# Designing a nanobody against a secreted protein from Kutzneria

The target is a secreted protein from Kutzneria, shown here as what may be one domain of it: MNAPDTREPAVIVLLPVPDERLPSGPIWTFLDGHSDGVTVVSRPADRQVVLDARALATEGTQAVLRFTPRTTRAVAAALLAAADHIEQQETR

The starting nanobody, numbered sequentially from its first residue: QVQLVESGGGSVQAGGSLRLSCAASGVISRILVMGWFRQAPGKQREFVAAIKVGNGKTYYADSVKGRFTITRDNAKNTMYLQMDSLKPEDTAVYYCNALVYEEGGGTNNYWGQGTQVTVSS

Predicted starting complex, target first:
Amino acid sequence: MNAPDTREPAVIVLLPVPDERLPSGPIWTFLDGHSDGVTVVSRPADRQVVLDARALATEGTQAVLRFTPRTTRAVAAALLAAADHIEQQETR
Amino acid sequence: QVQLVESGGGSVQAGGSLRLSCAASGVISRILVMGWFRQAPGKQREFVAAIKVGNGKTYYADSVKGRFTITRDNAKNTMYLQMDSLKPEDTAVYYCNALVYEEGGGTNNYWGQGTQVTVSS
């Protein structure tokens, strides 16, 4: 990349099905196969997305963050970019 | 306020089987994940198995895959761990864990008091 490019490529991803659909909104829970987990909660009434990251093996290790929909989209895009960067390194 | 009570621990010869139960009670908003952890004397607590309540997807530590099976009875808020082909290395206190969604958008982990499993050679 020789010059700044303010346009980012579009990414199409399949959205995961929620683990739970509550009256307050849907919930997704991701476990890494051992002790760590991430829970994503949609809360339309508060206009918030909640991200709760925790280690299952260690009590008290938890971060609960609340984002607007706009910030959530930015974070999601950054997560996709980070994953793509790693995978590009694996292919050269 | 959630309380978890384990049962089913005991002593067994290597190669034998045990079935652990974990009953959840109290004021339960929503259980998202239930699981089992274990701790042998002088060692750190380690993950054994988990089940997502909403879709039933299961997760296992490599050391127990193929030997242990986690299940849940939604109607009773009770989780089970079937432990087959037990080895002395499985000797530990087994703890039930639940990840519960609380009103206000946060989650909390709840732990049982543990049940002893002892596997003799």
């Amino acid at each position: 990349m020789n010059a700044p490019d303010t346009r980012e490529p579009a990414v199409i991803v399949l959205l995961p099905v929620p683990d739970e659909r509550l009256p307050s909104g849907p919930i997704w829970t991701f476990l890494d196969g051992h002790s760590d987990g991430v829970t994503v909660v949609s809360r339309p009434a508060d206009r918030q997305v909640v991200l709760d990251a925790r280690a299952l093996a260690t009590e008290g290790t938890q971060a609960v963050l609340r984002f607007t929909p706009r910030t959530t989209r930015a974070v999601a895009a950054a997560l996709l970019a980070a994953a793509d960067h790693i995978e590009q390194q694996e292919t050269r | 306020q959630v309380q978890l009570v384990e049962s089913g621990g005991g002593s067994v010869q290597a190669g034998g089987s045990l079935r652990l139960s974990c009953a959840a009670s109290g004021v339960i908003s929503r259980i998202l994940v239930m699981g089992w952890f274990r701790q042998a004397p002088g060692k750190q607590r380690e993950f054994v198995a988990a089940i997502k309540v909403g879709n039933g997807k299961t997760y296992y530590a490599d050391s127990v895959k193929g030997r242990f099976t986690i299940t849940r009875d939604n109607a009773k808020n009770t989780m089970y761990l079937q432990m087959d082909s037990l080895k002395p290395e499985d000797t530990a206190v087994y703890y039930c864990n639940a990840l519960v969604y609380e009103e206000g958008g946060g989650t909390n982990n709840y732990w049982g008091q543990g049940t002893q499993v002892t596997v003799s050679s």

Every structure here, and every gain, loss or tie, is a computational estimate rather than a measurement.

## CDR1 and CDR3 across the target's strands

What happens when four contact residues are trimmed or swapped at once? The first variant puts lysine in place of Arg30 and proline in place of Leu32, both in CDR1, and serine in place of both Thr107 and Asn109 in CDR3. Arg30 only grazes the target's Leu22, while Leu32 packs against its Ile27. Thr107 packs on the target's Asp52 and hydrogen-bonds to Asp52 and Gln62 through both backbone and side chain. Asn109 lightly touches Arg54 and Leu56. The predicted effect is negative, so the starting design remains the current lead. Lys30 now packs on Leu22 and Pro32 keeps Ile27, but Ser107 loses its packing and its side-chain bond to Gln62, and Ser109 reaches only Arg54. Serine's smaller size may be part of the cost, though the four substitutions can't be separated.

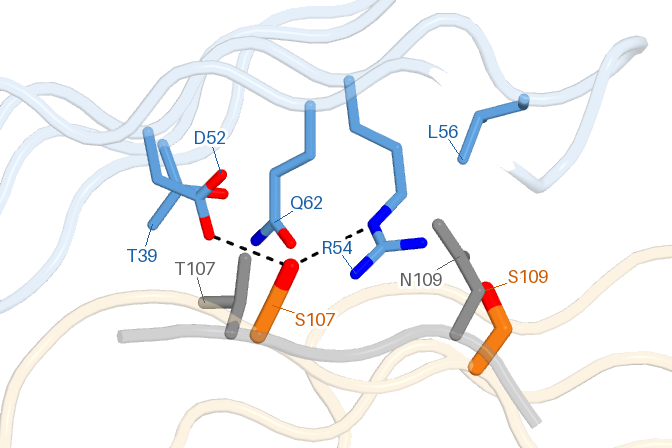
Serine in place of Thr107 and of Asn109 (new side chains orange, old ones gray), with the target's Thr39, Asp52, Arg54, Leu56 and Gln62 in blue. In every panel, a dashed line is a polar contact in that particular model; the text counts only contacts that most of the models share.

Can the greasy patch facing the target's Ile27 and Leu31 take polar or charged residues? This variant has lysine in place of Leu32, serine in place of Val33, glutamate in place of Ala50 in CDR2, and valine in place of Tyr101 in CDR3. In the lead, Val33 packs on Leu31 and Ala50 sits lightly beside it. Tyr101 packs on Leu22, Ile27 and Val41 and hydrogen-bonds to Arg43. Predicted affinity is much lower, and the model can't place the complex with confidence, so there are no new contacts to read. A likely factor is the charge and polarity set against an oily surface.

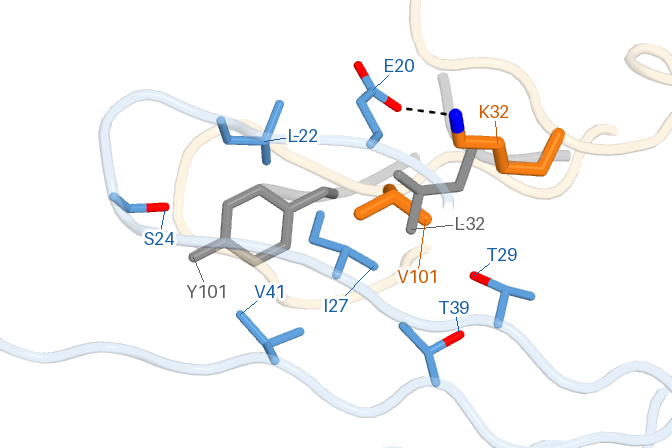
Valine in place of Tyr101 and lysine in place of Leu32, near the target's Glu20, Leu22, Ser24, Ile27, Thr29, Thr39 and Val41.

Does Tyr101 tolerate a long, charged replacement? Here arginine stands in place of Tyr101, with serine again in place of Val33 and alanine in place of Gly106, a CDR3 residue that just brushes the target's Asp52. The change is computed to be strongly unfavorable, again without a trustworthy pose. One plausible reason is that Arg101 brings positive charge to a spot beside the target's own Arg43.

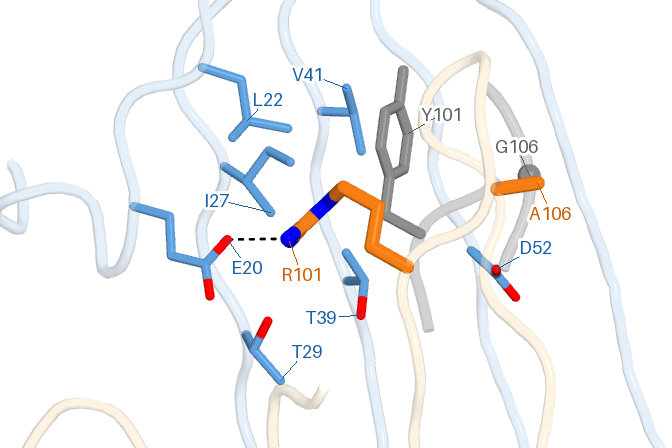
Arginine in place of Tyr101 and alanine in place of Gly106, near the target's Glu20, Leu22, Ile27, Thr29, Thr39, Val41 and Asp52.

What of histidine at two contact positions? The next variant carries histidine in place of Arg30 and of Thr107, isoleucine in place of Val53, and serine in place of Tyr59. The last two are in CDR2, where Val53 skims the target's Glu20 and Tyr59 packs on Leu31. Predicted affinity is lower, and the lead stands. The binding pose is too uncertain to show what each new residue does, so the contacts offer no explanation.

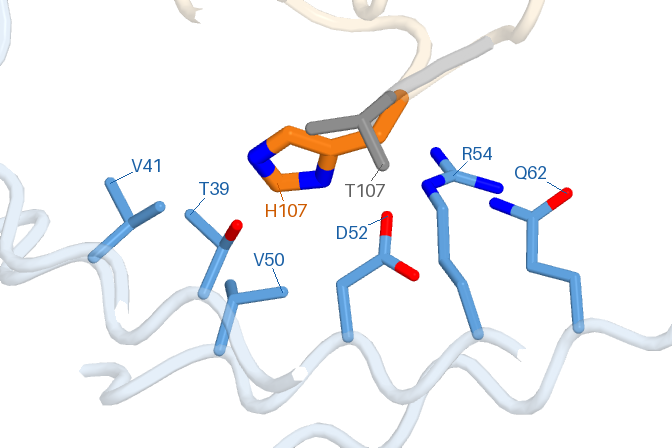
Histidine in place of Thr107, near the target's Thr39, Val41, Val50, Asp52, Arg54 and Gln62.

## CDR3 from Arg54 to Arg66

Could a longer side chain do more than Asn109 does beside Arg54 and Leu56? This variant places glutamine there, along with valine in place of Tyr59 and leucine in place of Glu102, a CDR3 residue with no steady target contact. The predicted effect is positive, and all three substitutions are carried forward. Gln109 now packs on the target's Arg54 and Leu56, and its side chain hydrogen-bonds to Arg54 and to the backbone of Leu56. Val59 still packs on Leu31, and Leu102 touches nothing steadily. The extra length of glutamine probably helps, though its share of the gain isn't isolated.

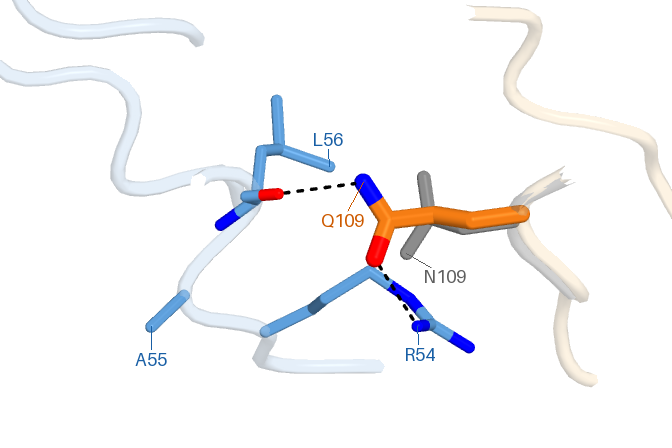
Glutamine in place of Asn109, near the target's Arg54, Ala55 and Leu56.

Would a larger aromatic ring at position 101 pay off? Tryptophan goes in place of Tyr101, with isoleucine in place of Leu99 and serine in place of both Gly104 and Thr107. In the current lead, Leu99 packs on the target's Arg54 and Leu56, the backbone of Gly104 hydrogen-bonds to Arg66, and Thr107 also bonds to Arg54. The combination is computed to be unfavorable and is dropped. Trp101 spreads over Leu22, Ile27, Thr39, Val41, Val50 and Asp52 but gives up the bond to Arg43. Ile99 loses Arg54, Ser104 loses its backbone bond, and Ser107 keeps its bonds but not its packing. The added aromatic surface apparently doesn't cover these losses.

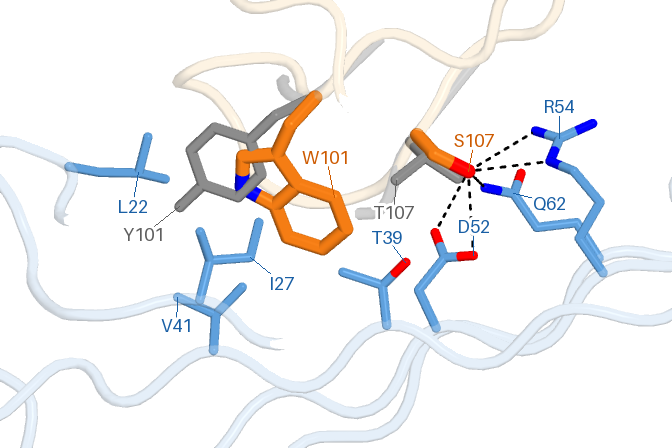
Serine in place of Thr107 and tryptophan in place of Tyr101, near the target's Leu22, Ile27, Thr39, Val41, Asp52, Arg54 and Gln62.

Can an acid at position 104 exploit the target's Arg66? Aspartate replaces Gly104 and also Glu103, whose backbone bonds to the target's Arg43. Serine takes the place of Gly106, which lies lightly against Val50, Asp52 and Val64, and glycine that of Arg30, which now has no steady contact. The prediction is essentially a tie, so none of these is kept. Asp104 does add a salt bridge to Arg66, as opposite charges should allow, and Ser106 packs on Val64, but Thr107 loses a hydrogen bond to Gln62. Asp103 keeps its backbone bond and Gly30 adds nothing.

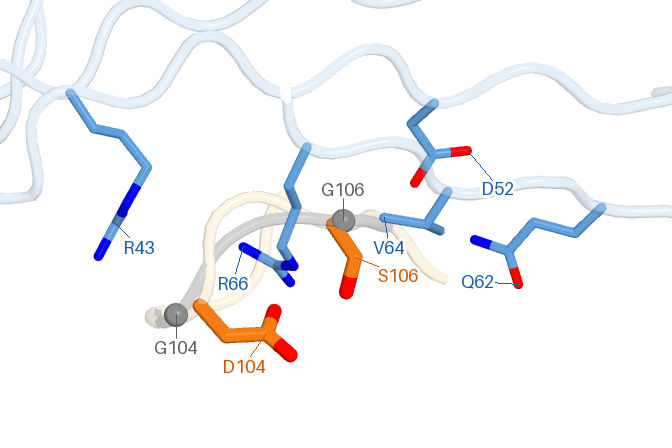
Aspartate in place of Gly104 and serine in place of Gly106, near the target's Arg43, Asp52, Gln62, Val64 and Arg66.

What if positions 59 and 109 go back to their original residues? This variant has tyrosine in place of Val59 and asparagine in place of Gln109, plus asparagine in place of Gly106. Predicted affinity is lower. Tyr59 packs on the target's Leu31 just as valine does, and Asn106 gains packing on Val64, but Asn109 merely touches Arg54. Thr107 loses a bond to Gln62, and framework Trp111 loses its contacts with Glu59. The shorter side chain at 109 is a reasonable suspect, not a proven one.

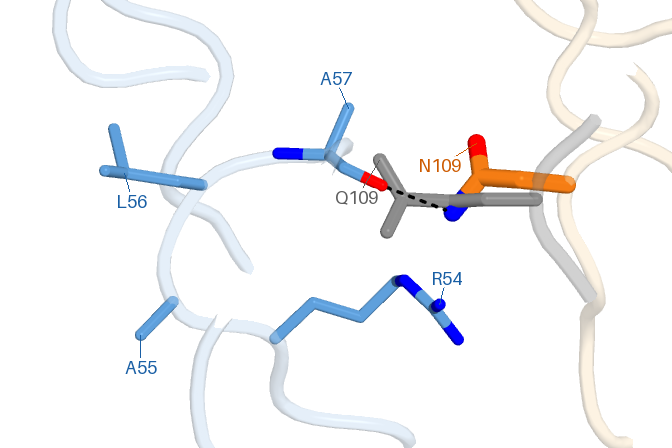
Asparagine in place of Gln109, near the target's Arg54, Ala55, Leu56 and Ala57.

## From the acidic edge to the middle of the sheet

How much bulk fits around CDR2 and the center of CDR3? Tyrosine goes in place of Gly54, which sits lightly by the target's Asp19 and Glu20, methionine in place of Tyr101, and arginine in place of Thr107. The predicted effect is strongly negative, and no reliable pose emerges. Arg107 would bring positive charge to the neighborhood of the target's Arg54, which may contribute.

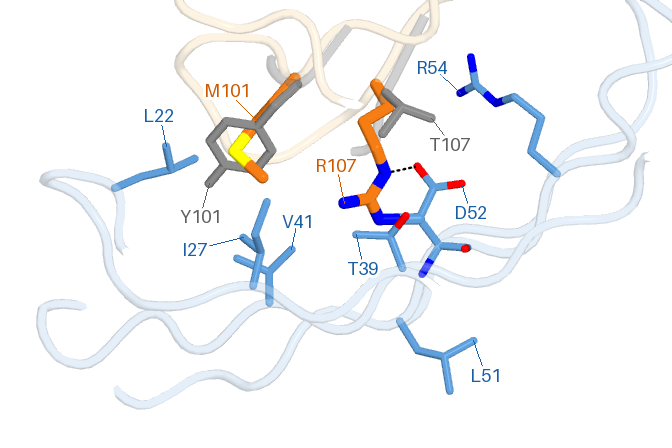
Arginine in place of Thr107 and methionine in place of Tyr101, near the target's Leu22, Ile27, Thr39, Val41, Leu51, Asp52 and Arg54.

Is position 109 better served by an aromatic ring? Phenylalanine replaces Gln109, while asparagine replaces both Gly54 and Gly105, the latter a CDR3 residue resting lightly near the target's Arg43 and Arg66. This is computed to be unfavorable. Phe109 packs on Arg54, Leu56 and Gly60, but its side chain can't hydrogen-bond, so both of glutamine's bonds vanish. Asn54 bonds to and packs on Asp19, yet Asn55 next door loses its own bond to that residue. Asn105 has no steady contact.

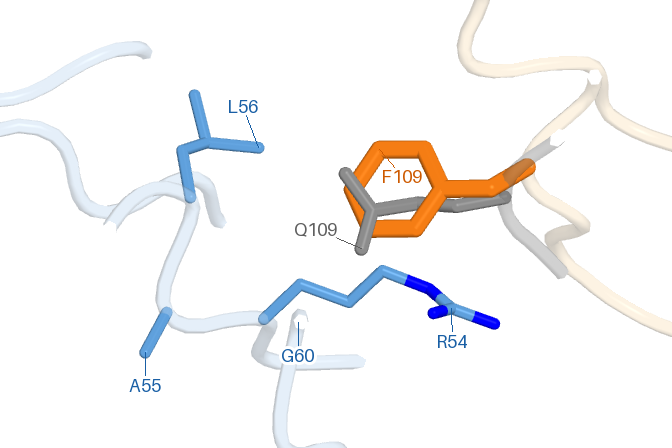
Phenylalanine in place of Gln109, near the target's Arg54, Ala55, Leu56 and Gly60.

What do histidine at 30 and serine at 106 do as a pair? The current lead has Arg30, without steady contact, and Gly106, which only brushes the target. Predicted affinity is higher, and both substitutions join the lead. His30 hydrogen-bonds to the target's Glu20 and packs on Glu20 and Leu22, while Ser106 packs on Val64. Thr107 again gives up a bond to Gln62. Histidine's polar ring suits an acidic neighbor, though the pair's gain can't be divided.

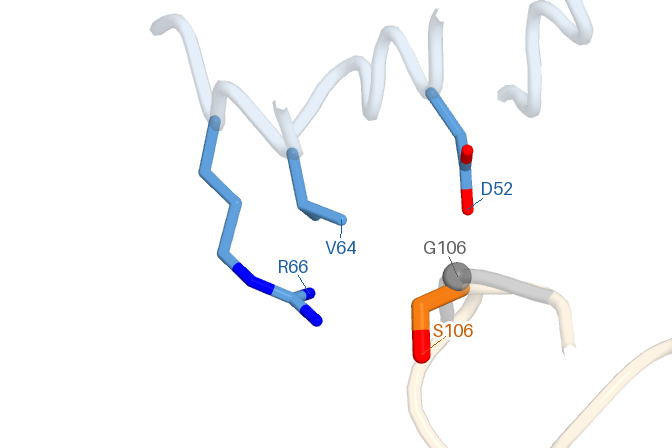
Serine in place of Gly106, near the target's Asp52, Val64 and Arg66.

## The center of CDR3, between Arg43 and Arg66

Can lysine work at 101 if tyrosine is supplied at 106 instead? Lysine replaces Tyr101, which now bonds to the target's Ser24 as well as Arg43; tyrosine replaces Ser106, and alanine replaces Val33. The predicted effect is strongly negative. Tyr106 does pack on Val64 and Arg66 and hydrogen-bonds to Arg66. Lys101, however, keeps only Leu22 and Ile27, Ala33 barely reaches Leu31, and His30 loses Glu20. A positive charge near Arg43 is again a likely problem.

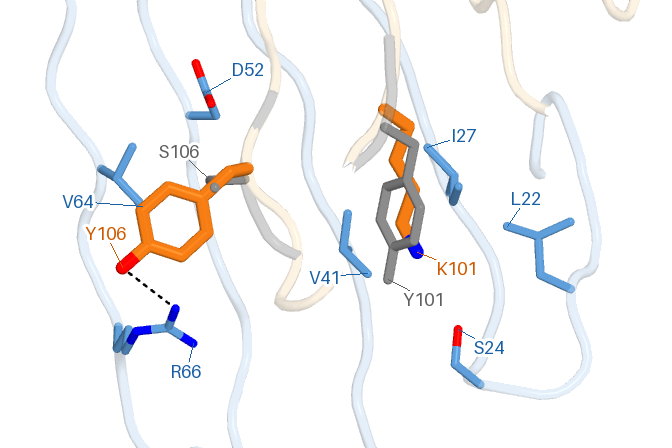
Lysine in place of Tyr101 and tyrosine in place of Ser106, near the target's Leu22, Ser24, Ile27, Val41, Asp52, Val64 and Arg66.

Does the lead need a side chain at position 30? Glycine replaces His30, with tyrosine in place of Val59 and aspartate in place of Asn108, a CDR3 residue lightly touching the target's Arg54. Predicted affinity drops. Gly30 has no side chain to reach Glu20 or Leu22, which may explain part of the loss. Tyr59 still packs on Leu31, and Asp108 gains nothing over asparagine.

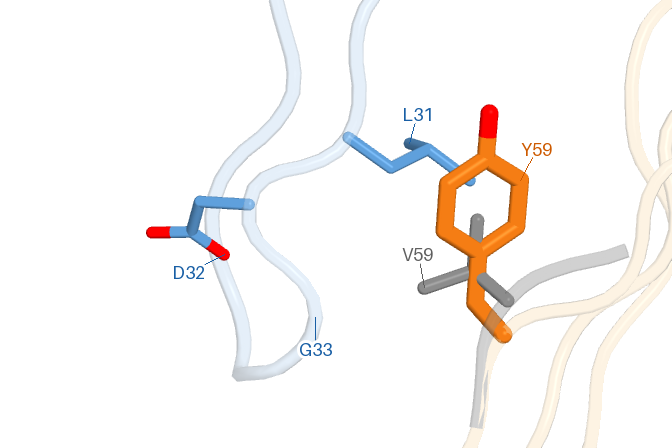
Tyrosine in place of Val59, near the target's Leu31, Asp32 and Gly33.

Would a longer acid at 105 capture both nearby arginines? Glutamate replaces Gly105, alongside asparagine in place of Gly104 and isoleucine in place of Val33. The variant is computed to be unfavorable. Glu105 does form salt bridges with the target's Arg43 and Arg66, but it also lies close to Asp46, whose like charge may offset some of the benefit. Asn104 loses the backbone bond to Arg66, and His30 loses Glu20. Ile33 packs well on Thr29 and Leu31.

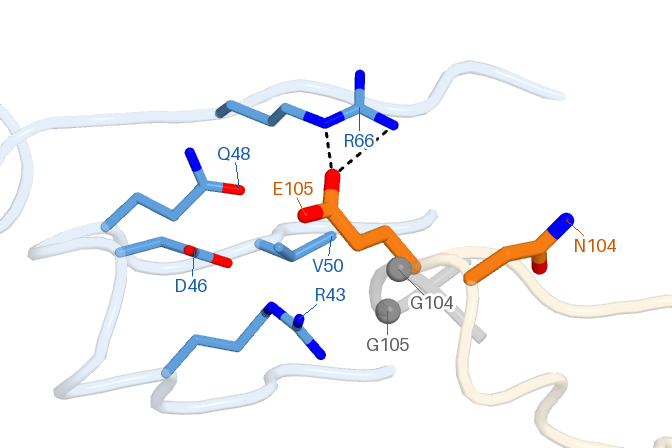
Glutamate in place of Gly105 and asparagine in place of Gly104, near the target's Arg43, Asp46, Gln48, Val50 and Arg66.

And a small polar residue at 105, with the acid at 104? This variant has serine in place of Gly105, aspartate in place of Gly104, leucine in place of Tyr101, and threonine in place of Ile28, a CDR1 residue without steady contact. The predicted effect is positive, and all four substitutions carry forward. Ser105 packs on the target's Val41, Arg43 and Val50 and hydrogen-bonds to Arg43. Asp104 keeps its backbone bond to Arg66 and adds a salt bridge. Leu101 packs only on Ile27, giving up tyrosine's hydrogen bonds, and Thr28 stays out of contact. The new polar and charged contacts with the two arginines plausibly outweigh what Tyr101 gave.

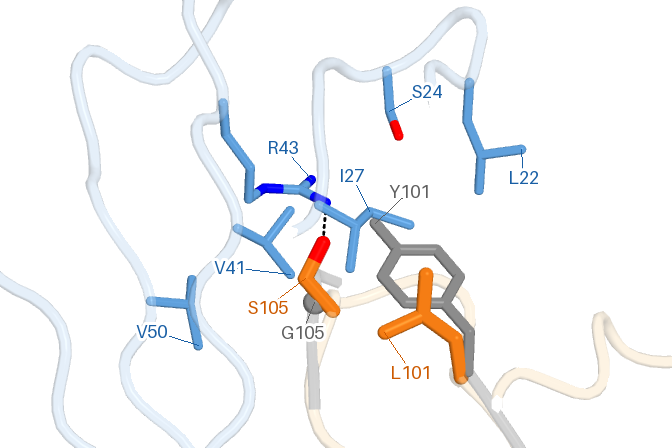
Leucine in place of Tyr101 and serine in place of Gly105, near the target's Leu22, Ser24, Ile27, Val41, Arg43 and Val50.

## All three loops along the strands

Can the lead's polar anchors be exchanged? Asparagine replaces Lys52, the CDR2 residue that forms a salt bridge with the target's Asp19 and bonds to the backbone of Thr29. Histidine replaces Thr107, glutamine Glu103, and leucine Ala50. Predicted affinity falls sharply. Asn52 still bonds to Asp19 and Thr29 but, being uncharged, can't form the salt bridge. His107 bonds to Thr39 and Asp52 yet loses a backbone bond to Gln62. Leu50 packs on Leu31 and Ser35, and Gln103 keeps its backbone bond to Arg43.

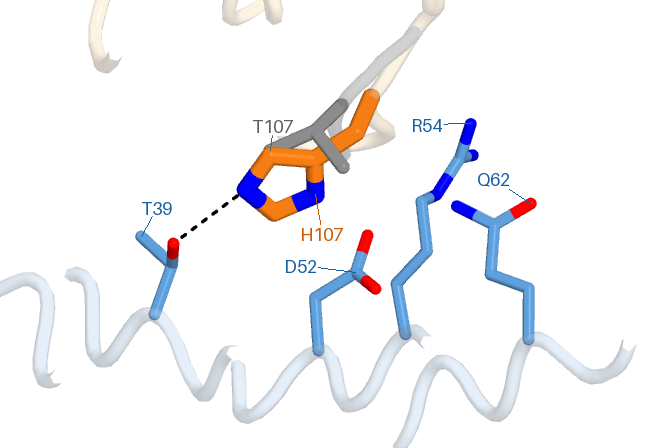
Histidine in place of Thr107, near the target's Thr39, Asp52, Arg54 and Gln62.

Is packing alone enough at position 30? Methionine replaces His30, and glycine replaces Val59. The predicted effect is negative. Met30 still packs on the target's Glu20 and Leu22 but lacks the hydrogen bond, while Gly59 loses Leu31 altogether. With no side chain, Gly59 has little to offer that oily residue; how the loss divides between the two positions is unknown.

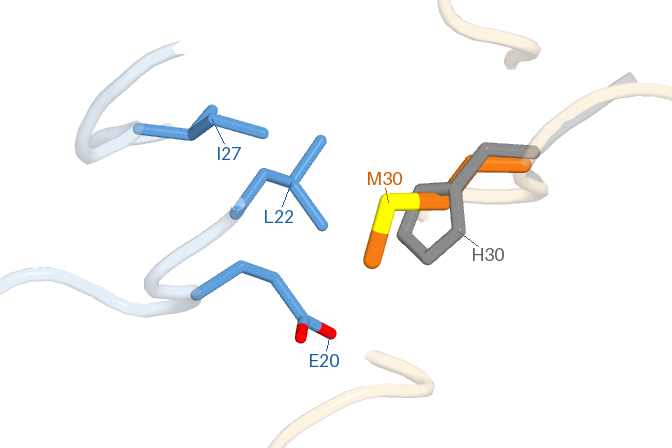
Methionine in place of His30, near the target's Glu20, Leu22 and Ile27.

Can position 105 be greasy instead of polar? Isoleucine replaces Ser105, with asparagine in place of Thr107 and aspartate in place of both Glu103 and Ile31, a CDR1 residue grazing the target's Glu20. This is computed to be strongly unfavorable, with no dependable pose. Asp31 would set one negative charge near another, which may be part of the trouble.

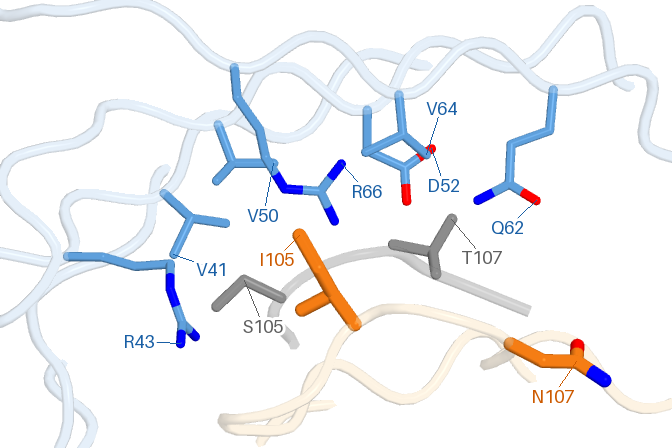
Isoleucine in place of Ser105 and asparagine in place of Thr107, near the target's Val41, Arg43, Val50, Asp52, Gln62, Val64 and Arg66.

How much does the lead depend on Asp104's charge? Threonine replaces it, and alanine replaces Val33, which packs on the target's Leu31. The predicted change is negligible, and the lead stays as it is. Thr104 keeps the backbone bond to Arg66 without the salt bridge, and Ala33 touches Leu31 only lightly. The contacts don't explain why these losses cost so little.

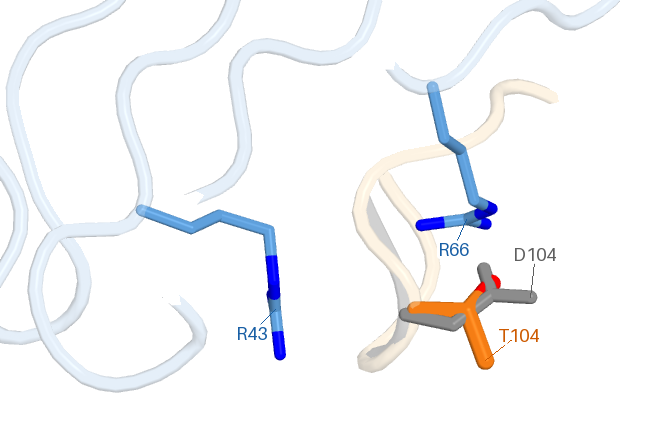
Threonine in place of Asp104, near the target's Arg43 and Arg66.

## The final design

The overall best is the lead that gained Thr28, Leu101, Asp104 and Ser105, on top of His30, Val59, Leu102, Ser106 and Gln109. Its predicted improvement over the start is large, and its modelled interface is moderately confident.

The final sequence: QVQLVESGGGSVQAGGSLRLSCAASGVTSHILVMGWFRQAPGKQREFVAAIKVGNGKTVYADSVKGRFTITRDNAKNTMYLQMDSLKPEDTAVYYCNALVLLEDSSTNQYWGQGTQVTVSS

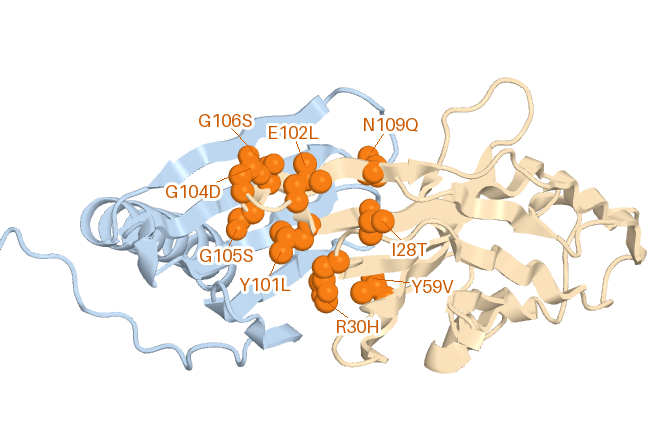
The whole final complex, with the target in pale blue, the nanobody in pale orange, and the side chains that differ from the start as orange spheres.

## What this target wants from a binder

The predictions favor greasy side chains over the target's Ile27 and Leu31: leucine at 32, valine at 59, and valine or perhaps alanine at 33. Polar or charged residues at 32 and 33 appear only in variants that fare worse. At 101, tyrosine serves the earlier leads and leucine the final one; lysine and arginine both come with large predicted losses.

On the acidic edge, Lys52 pairs with Asp19, and histidine at 30 looks best for Glu20, although no variant tests either alone.

Near Arg43 and Arg66, small polar residues suit 105 and 106. At 104, the backbone bond to Arg66 seems to matter more than the side chain's charge: aspartate and threonine keep it, while the serine and asparagine variants lose it and fare worse.

Thr107 is best left alone, since serine, histidine, arginine and asparagine all appear in losing combinations. At 109, glutamine has both the length and the polarity to hold Arg54 and Leu56; asparagine, serine and phenylalanine each miss some of that. Most of these lessons come from substitutions made together, so they are leanings rather than rules.